# A minibinder against a Siphonobacter thiamine phosphate synthase/TenI protein

The surface this binder covers is made mostly of loops, with a few strands among them, and it mixes exposed hydrophobic side chains with charged and polar ones. It belongs to a thiamine phosphate synthase/TenI domain-containing protein from Siphonobacter, and the sequence here may be just one domain of it. The binder is a helical miniprotein of 67 residues.

Target sequence: MDSFLCVAITPDSVTDQNIIEELWSEGLDYLYWRKTDVLTQPPPIHHSNKILLASSQPTSYLWHLKEKDQQVLPVNQRAFSTSIHQLSDWPLWTNKVDLVFYSPVFESISKPGYGPVLSLTAIEYQLKKLRSEGENLPKIVALGGVHQGNIAAVQRSGFDGAALMGSLWNNENPANALRELRQQLKL

Starting binder: QPPPAWYLSALERFQRRRRQAEAEDEGGELRRARAAALDDGDDPAFDAIYNAALRVLQEYIRWLQQQ

Structure prediction before any mutation:
């Protein structure tokens, strides 16, 4: 039985790498180092086998395949992760990545004129159906608006994990925020 | 221990390229589009700068690993 994955996504405003070390100690599984200026803010050197880096080419970190590059992934090559916005795309990534981010799940998708594509109940149904039909599906991680109040529902819906951004970084103590988020999870 | 001179020079060049691209982004339209993208949304101008900087970053990581 696989444990529920916690993935942190760094915004440009996150500058203190000591906080990252605390998150590893609190049970963070992966860190998506998402920076617009990777030379000023290079990714941590330690734990590189748990750090995702977006790239159009393979990287010594975990290779996050950008959406624009999805159609050019060579047949004999794998990335670590990519992003999808339709659950029907999940099986297409079988044997191509280890993890997909599915977004949007919650309110971070609220734009004028747009609503959520699927309710969490509809997502739950689709995840169960797709798991019964497929084998070797990559892990599927919920992205968009996940916080302490809804992460248990994300787990119950059948996601393999959650991606966390504001719920960690808008907290004055991100490590404590992660601890509290993980306390909501069924172990 | 400070980064090597070639890395600092590259950092200054890429910061300058970013500032120029931001100045050419009248009214912040490209920056707003990038902020609206969740994970993988890219602006071609900023994406080109990012990918070029990744090559320098890869060399820096290799240099660090050799120290």
């Amino acid at each position: 039985m696989d444990s529920f994955l916690c993935v942190a996504i760094t915004p440009d405003s996150v500058t203190d790498q000591n906080i990252i070390e605390e998150l590893w100690s609190e049970g963070l599984d992966y860190l998506y180092w998402r920076k617009t200026d990777v030379l000023t803010q290079p990714p941590p050197i330690h734990h590189s086998n748990k750090i995702l880096l977006a790239s159009s080419q393979p990287t010594s970190y975990l290779w996050h395949l950008k959406e624009k590059d999805q159609q050019v992934l060579p047949v004999n090559q794998r990335a670590f992760s990519t992003s999808i916005h339709q659950l029907s795309d999940w099986p297409l990534w079988t044997n191509k990545v280890d993890l997909v981010f599915y977004s949007p799940v919650f309110e971070s998708i609220s734009k004028p004129g747009y609503g959520p594509v699927l309710s969490l109940t509809a997502i739950e149904y689709q995840l169960k159906k797709l798991r019964s039909e497929g084998e070797n599906l990559p892990k599927i991680v919920a992205l968009g608006g996940v916080h302490q109040g809804n992460i248990a529902a994300v787990q119950r819906s059948g996601f393999d994990g959650a991606a966390l951004m504001g719920s960690l970084w808008n907290n004055e103590n991100p490590a404590n925020a992660l601890r509290e988020l993980r306390q909501q999870l069924k172990l | 221990q400070p980064p090597p001179a070639w890395y600092l020079s590259a950092l200054e060049r890429f910061q300058r390229r970013r500032r120029q691209a931001e100045a050419e982004d009248e009214g912040g339209e490209l920056r707003r589009a990038r902020a609206a993208a969740l994970d993988d949304g890219d602006d071609p101008a900023f994406d080109a700068i990012y990918n070029a900087a990744l090559r320098v970053l890869q060399e820096y990581i290799r240099w660090l690993q050799q120290q």

Every structure and every shift in binding described here comes from computation, and none has been checked by experiment. Each round makes one mutation in the working design, the best so far, and is judged against it.

## Helices 1 and 3

Round 1 is Asn51Asp, in helix 3, where the asparagine hydrogen-bonds to target Ser56. With Asn51Asp, the binder is predicted to hold the target more firmly. The aspartate forms a salt bridge with target Lys68, which gives up its bridge to binder Asp47. Position 51 may simply be the better place from which to pair with that lysine. Asp51 joins the working design.

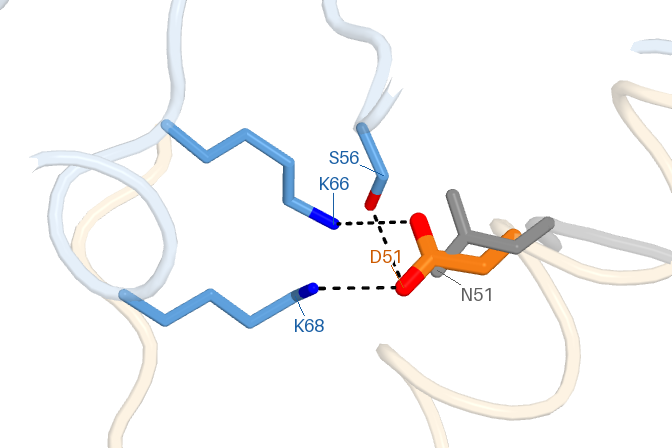
Asn51Asp near target Ser56, Lys66 and Lys68, with the old side chain gray, the new one orange and target residues blue. In every panel, a dashed line is a polar contact in that particular model; the text goes by what most predictions agree on, which may be fewer bonds.

Round 2, Val56Ser, changes a helix 3 residue that rests against target Leu39. For this variant, predicted binding deteriorates sharply. Serine only grazes the leucine, and a small polar group is probably poor cover for so greasy a side chain. Val56 stays.

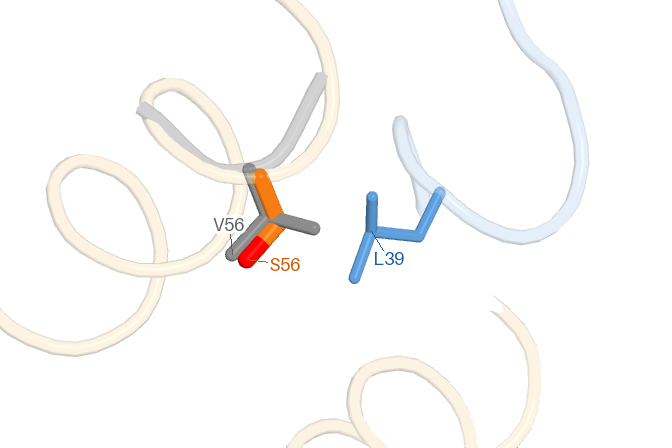
Val56Ser beside target Leu39.

Round 3 is Tyr50Glu. This helix 3 tyrosine lies against target Val38 and Ala54 and hydrogen-bonds to the Ala54 backbone. Tyr50Glu greatly weakens computed binding. The variant cannot be placed reliably on the target, so there are no new contacts to read, but a carboxylate seems a poor substitute for a ring among nonpolar neighbours.

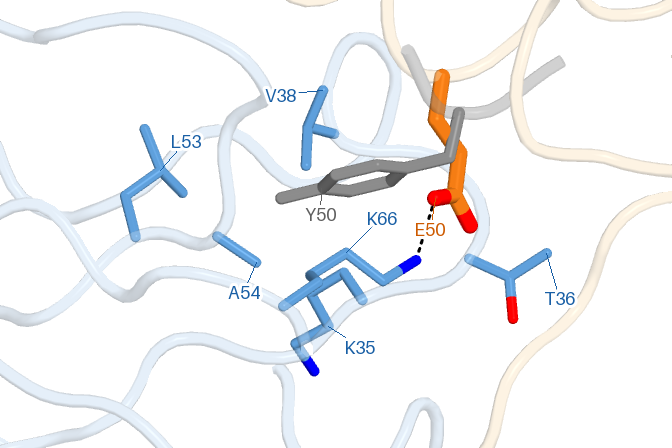
Tyr50Glu with target Lys35, Thr36, Val38, Leu53, Ala54 and Lys66.

Round 4, Tyr7Gln, moves to helix 1, where the tyrosine both leans on target Leu39 and hydrogen-bonds to its backbone. Once Tyr7Gln is present, the binder's hold is expected to loosen severely. No trustworthy arrangement of the complex emerges. Glutamine can hydrogen-bond too, so what it lacks is presumably the ring's reach and broad face.

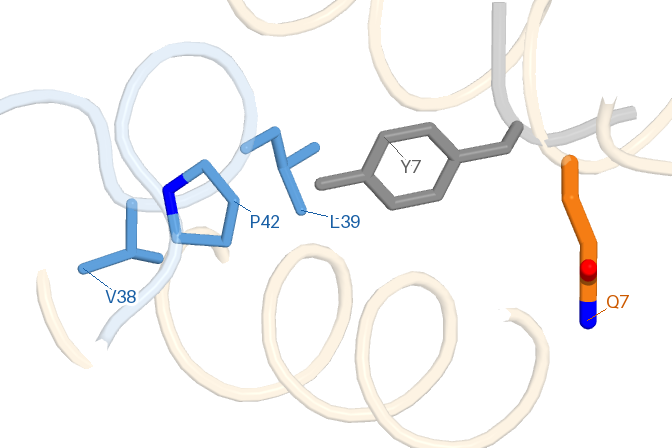
Tyr7Gln laid onto the earlier design's pose, with target Val38, Leu39 and Pro42.

## The binder's loop and the helical face

Round 5 is Asp40Ala, in the loop before helix 3. The aspartate sits near target Glu67, a charge of the same sign. As long as Asp40Ala is included, the binder is predicted to fall far short of the working design. Alanine meets target Tyr114 and the binder shifts, losing the backbone hydrogen bond from its Ala37 to target Arg34 and the contact of its Leu38 with target Leu143. The rearrangement apparently costs more than any relief from repulsion.

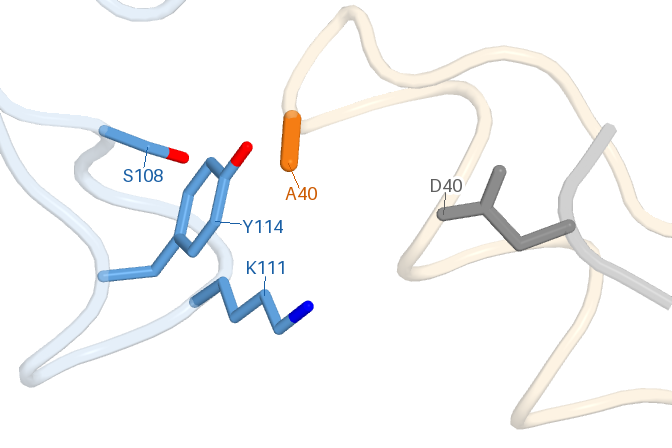
Asp40Ala with target Ser108, Lys111 and Tyr114, the old binder laid onto the new pose.

Round 6, Tyr50Trp, enlarges the ring that touches target Val38 and bonds to the target's Ala54 backbone. With this mutation, the modelled binder holds the target far less firmly. Tryptophan keeps Val38 and reaches target Thr36, but leaves Ala54. The salt bridges from binder Asp47 and Asp51 to target Lys66 and Lys68 also go, suggesting that the bulkier ring unsettles this stretch of helix 3.

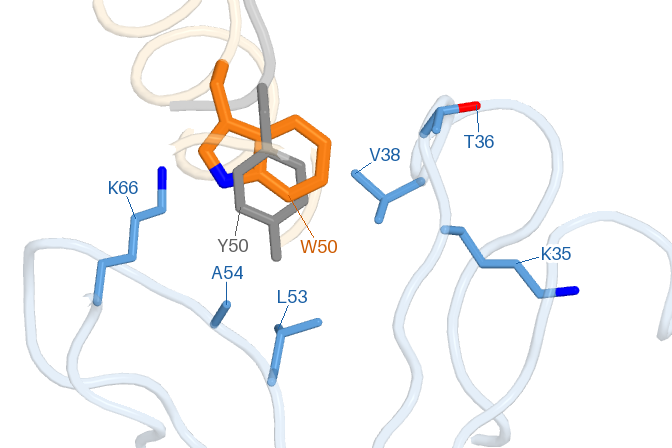
Tyr50Trp among target Lys35, Thr36, Val38, Leu53, Ala54 and Lys66.

Round 7 is Ala10Phe, at a helix 1 alanine that just brushes target Leu39. Ala10Phe weakens predicted binding by a wide margin, and the binder's position becomes uncertain. There may be no room for a ring here, though that is only an inference from its size.

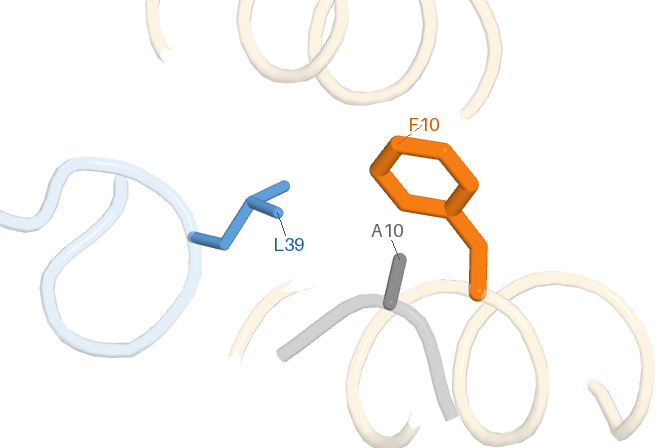
Ala10Phe beside target Leu39.

Round 8, Ala10Val, makes a smaller addition to the same alanine at the edge of target Leu39. For the Ala10Val variant, computed binding deteriorates greatly. Valine finds no consistent partner on the target, while binder Leu64 loses target Ile45 and binder Tyr50 gains target Lys66. These contacts hardly explain so large a drop. Extra bulk at position 10 may disturb how the binder's own helices fit together, and the working design keeps alanine.

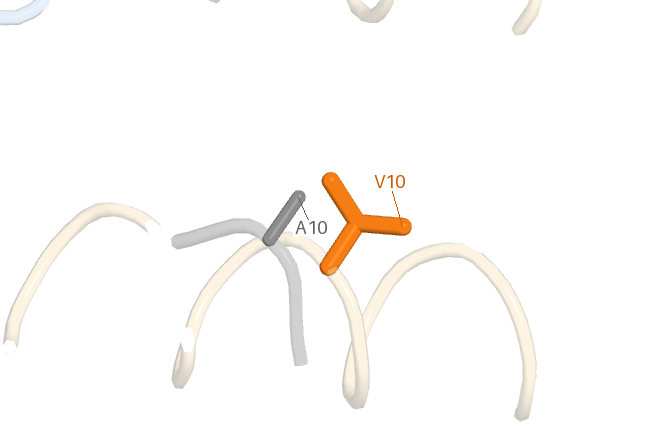
Ala10Val, with no target residue near enough to draw.

## The loop at positions 38 and 42

Round 9 is Leu38Glu, at a loop leucine that lies against target Leu143. Provided Leu38Glu is present, the binder's hold is expected to tighten. Glutamate hydrogen-bonds to the backbone of target Gly145 and Gly166 and rests against target Met165. Backbone amides in glycine-rich loops often cradle anions, which is a plausible reason a carboxylate suits this spot.

Elsewhere, binder Arg31 in helix 2 gains a salt bridge to target Asp12 and a hydrogen bond to target Thr36, while binder Asp47 loses its bridge to target Lys66, so the effect may extend beyond the loop. The working design now carries Glu38 and Asp51.

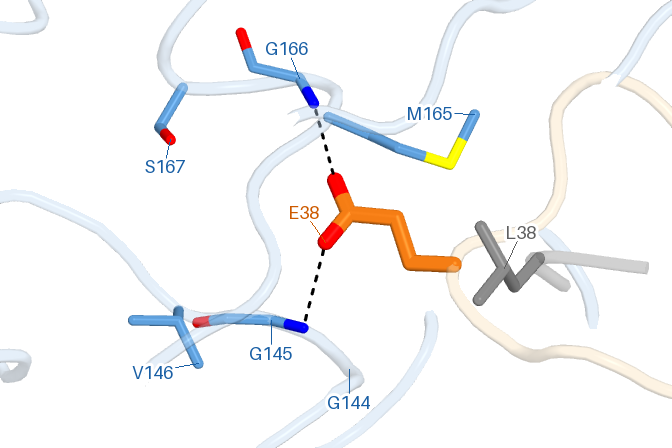
Leu38Glu with target Gly144, Gly145, Val146, Met165, Gly166 and Ser167, the old binder laid onto the new pose.

Round 10 is Asp42Glu. This loop aspartate nestles against target Glu67 and Lys68 and hydrogen-bonds to their backbone, despite sharing Glu67's charge. With Asp42Glu included, the binder is predicted to underperform the working design badly. Glutamate makes no lasting target contact, and binder Asp39 loses target Lys111 and Tyr114. Since the charge is unchanged, the extra methylene probably carries the carboxylate past its backbone partners.

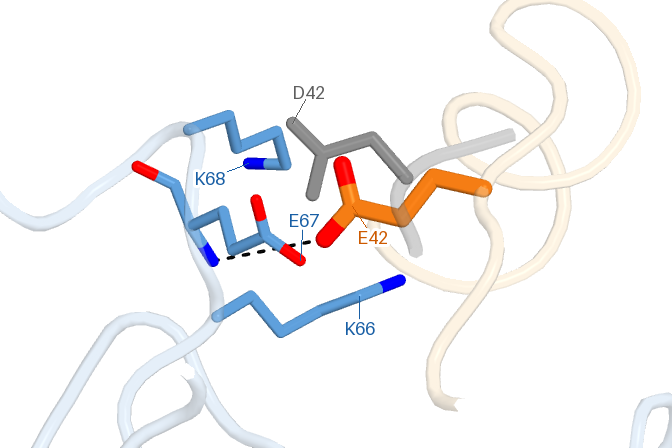
Asp42Glu beside target Lys66, Glu67 and Lys68.

## The tyrosines by target Val38 and Leu39

Round 11, Tyr50Gly, removes the side chain that spans target Val38 and Ala54. With Tyr50Gly, the binder's computed hold is much less firm. Glycine scarcely reaches target Ser56, the binder moves, and its Arg31 lets go of target Asp12 and Thr36. The ring likely helps to seat the binder, and glycine may also destabilize the helix.

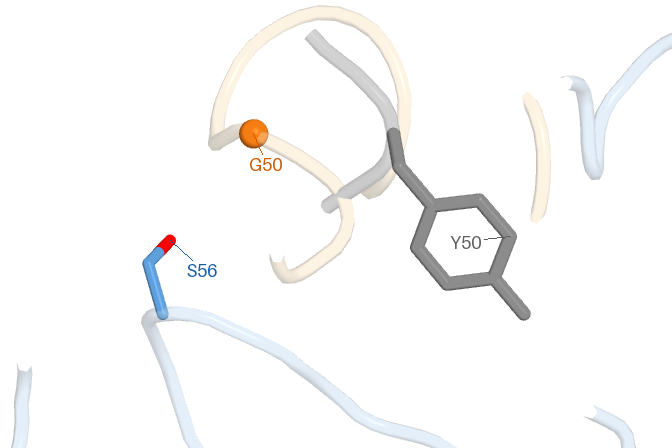
Tyr50Gly near target Ser56, the old binder laid onto the new pose.

Round 12 is Tyr7Arg, replacing the ring that covers target Leu39 and bonds to its backbone. For this variant, binding is predicted to deteriorate steeply, and the complex has no dependable geometry. Arginine has ample length and hydrogen-bond donors, so this result and the glutamine one together suggest a need for tyrosine's particular shape.

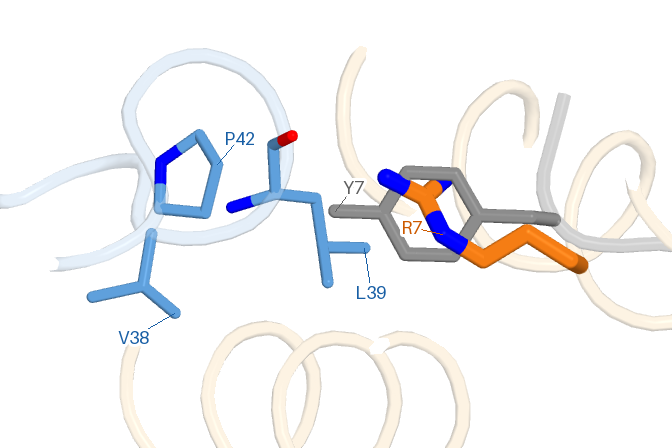
Tyr7Arg laid onto the earlier design's pose, with target Val38, Leu39 and Pro42.

Round 13, Tyr50Phe, takes only the hydroxyl from the tyrosine that contacts target Val38 and Ala54. Tyr50Phe strongly weakens modelled binding. The ring still meets Val38, but both the hydrogen bond and the close contact with Ala54 vanish, as do the salt bridges from binder Arg31 and Asp39 to target Asp12 and Lys111. The hydroxyl seems to pin the ring to the target backbone, which fits the losses with glutamate, tryptophan and glycine too.

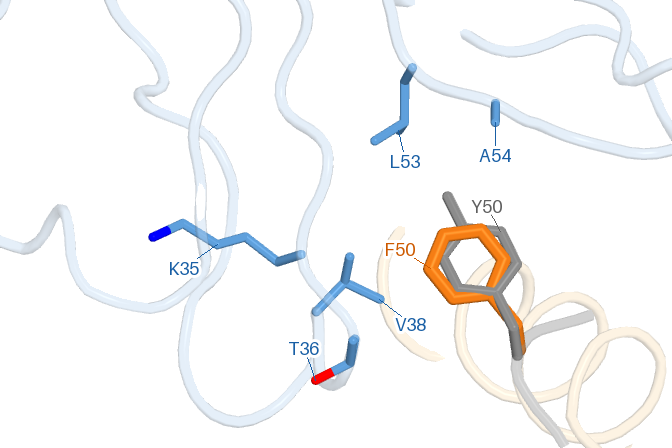
Tyr50Phe with target Lys35, Thr36, Val38, Leu53 and Ala54.

## The middle of the loop and the far end of helix 3

Round 14 is Asp40Gln. In the present working design, the aspartate hydrogen-bonds to target Tyr32, His64 and Ser83 and forms a salt bridge with target Arg34. As long as Asp40Gln is included, the binder is expected to track the working design closely.

The binder shifts, and Gln40 bonds to target Arg34 through its backbone. The binder's own Arg34 takes over from its Arg31 at target Asp12 and Thr36. The new contacts appear to offset the lost ones, as they did not with alanine in the earlier design. With no predicted gain, Asp40 stays.

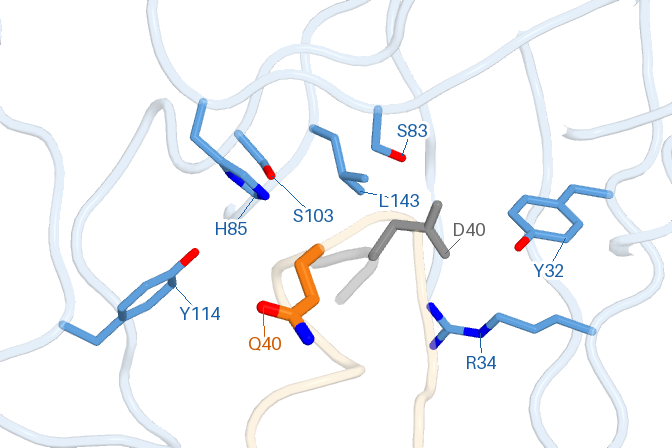
Asp40Gln among target Tyr32, Arg34, Ser83, His85, Ser103, Tyr114 and Leu143.

Round 15, Ile61Leu, alters a helix 3 residue that sits against target Tyr61. With Ile61Leu, the binder is predicted to hold the target less firmly. Leucine only skims the tyrosine, and binder Gln58 and Gln15 lose contacts with target Thr59 and Thr40, respectively. The two side chains are isomers, so the position of the branch probably decides the fit.

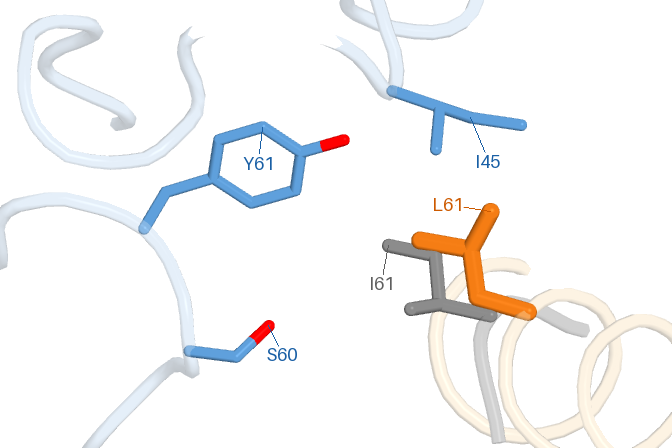
Ile61Leu near target Ile45, Ser60 and Tyr61.

Round 16 is Gly41Ile, at a loop glycine whose backbone hydrogen-bonds to target Lys66. For the Gly41Ile variant, computed binding deteriorates greatly. Isoleucine does reach target Ile9, Tyr32, Phe101 and Leu143, and its backbone bonds to target Arg34. However, the Lys66 bond goes, binder Ala37 loses target Arg34, and binder Arg31 loses target Thr36. The loop may need glycine's flexibility more than it needs added hydrophobic contact.

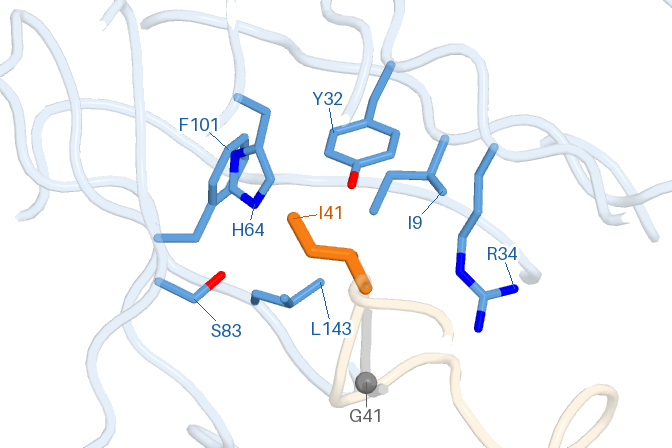
Gly41Ile with target Ile9, Tyr32, Arg34, His64, Ser83, Phe101 and Leu143, the old binder laid onto the new pose.

Round 17, Leu57Tyr, changes a helix 3 leucine tucked against target Val38, Pro42 and Pro43. Leu57Tyr severely weakens predicted binding. Tyrosine keeps the prolines but loses Val38, and the hydrogen bonds from binder Tyr7, Gln15 and Arg31 to the same target loop disappear. The larger ring plausibly nudges that loop and the binder apart.

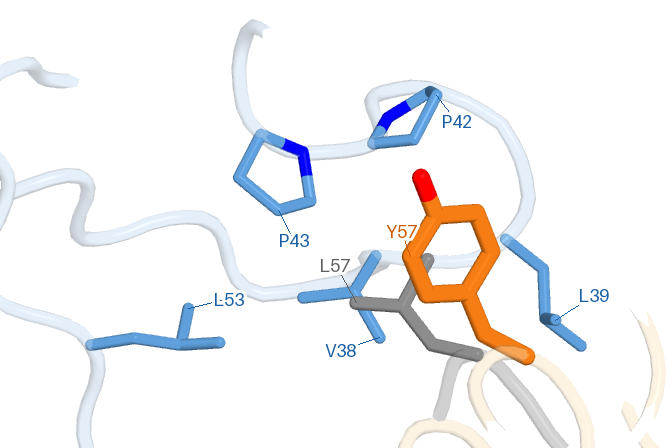
Leu57Tyr with target Val38, Leu39, Pro42, Pro43 and Leu53.

## The whole interface

The best design overall is Leu38Glu/Asn51Asp, which is predicted to bind far better than the starting one and has a confidently modelled interface.

Final binder: QPPPAWYLSALERFQRRRRQAEAEDEGGELRRARAAAEDDGDDPAFDAIYDAALRVLQEYIRWLQQQ

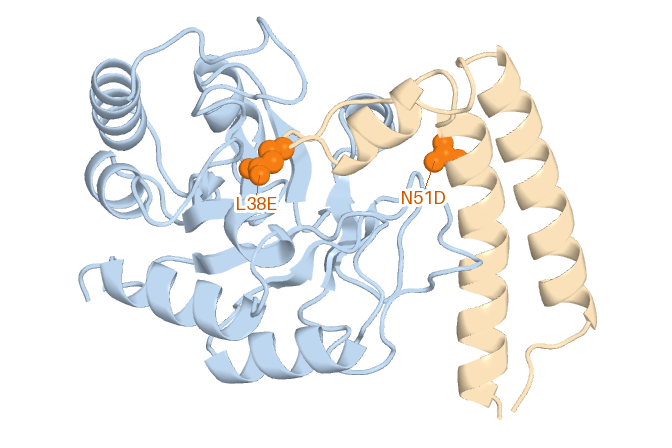
The final complex, with the target pale blue, the binder pale orange, and the Leu38Glu/Asn51Asp side chains as orange spheres.

The predictions favor a closely fitted nonpolar face around target Val38 and Leu39. On the binder, that means tyrosines at 7 and 50, each offering a ring and a hydrogen bond to target backbone, along with valine at 56, leucine at 57 and a small alanine at 10. Farther along, isoleucine at 61 suits target Tyr61. Binder Leu11, Phe14 and Ala53 also surround target Leu39, but no round tests them.

On the polar side, they favor well-placed carboxylates: glutamate at 38 for the backbone of target Gly145 and Gly166, aspartate at 51 for target Lys68, and the short aspartate at 42 for the backbone of target Glu67 and Lys68. Binder position 40 accepts aspartate or glutamine, and 41 does better as glycine than as isoleucine.

They argue against replacing either interface tyrosine, adding bulk at 10, 41 or 57, and trimming 40 to alanine or 56 to serine. Even conservative swaps deserve caution on this surface, where a missing hydroxyl, an extra methylene or a moved branch is enough to lower predicted binding.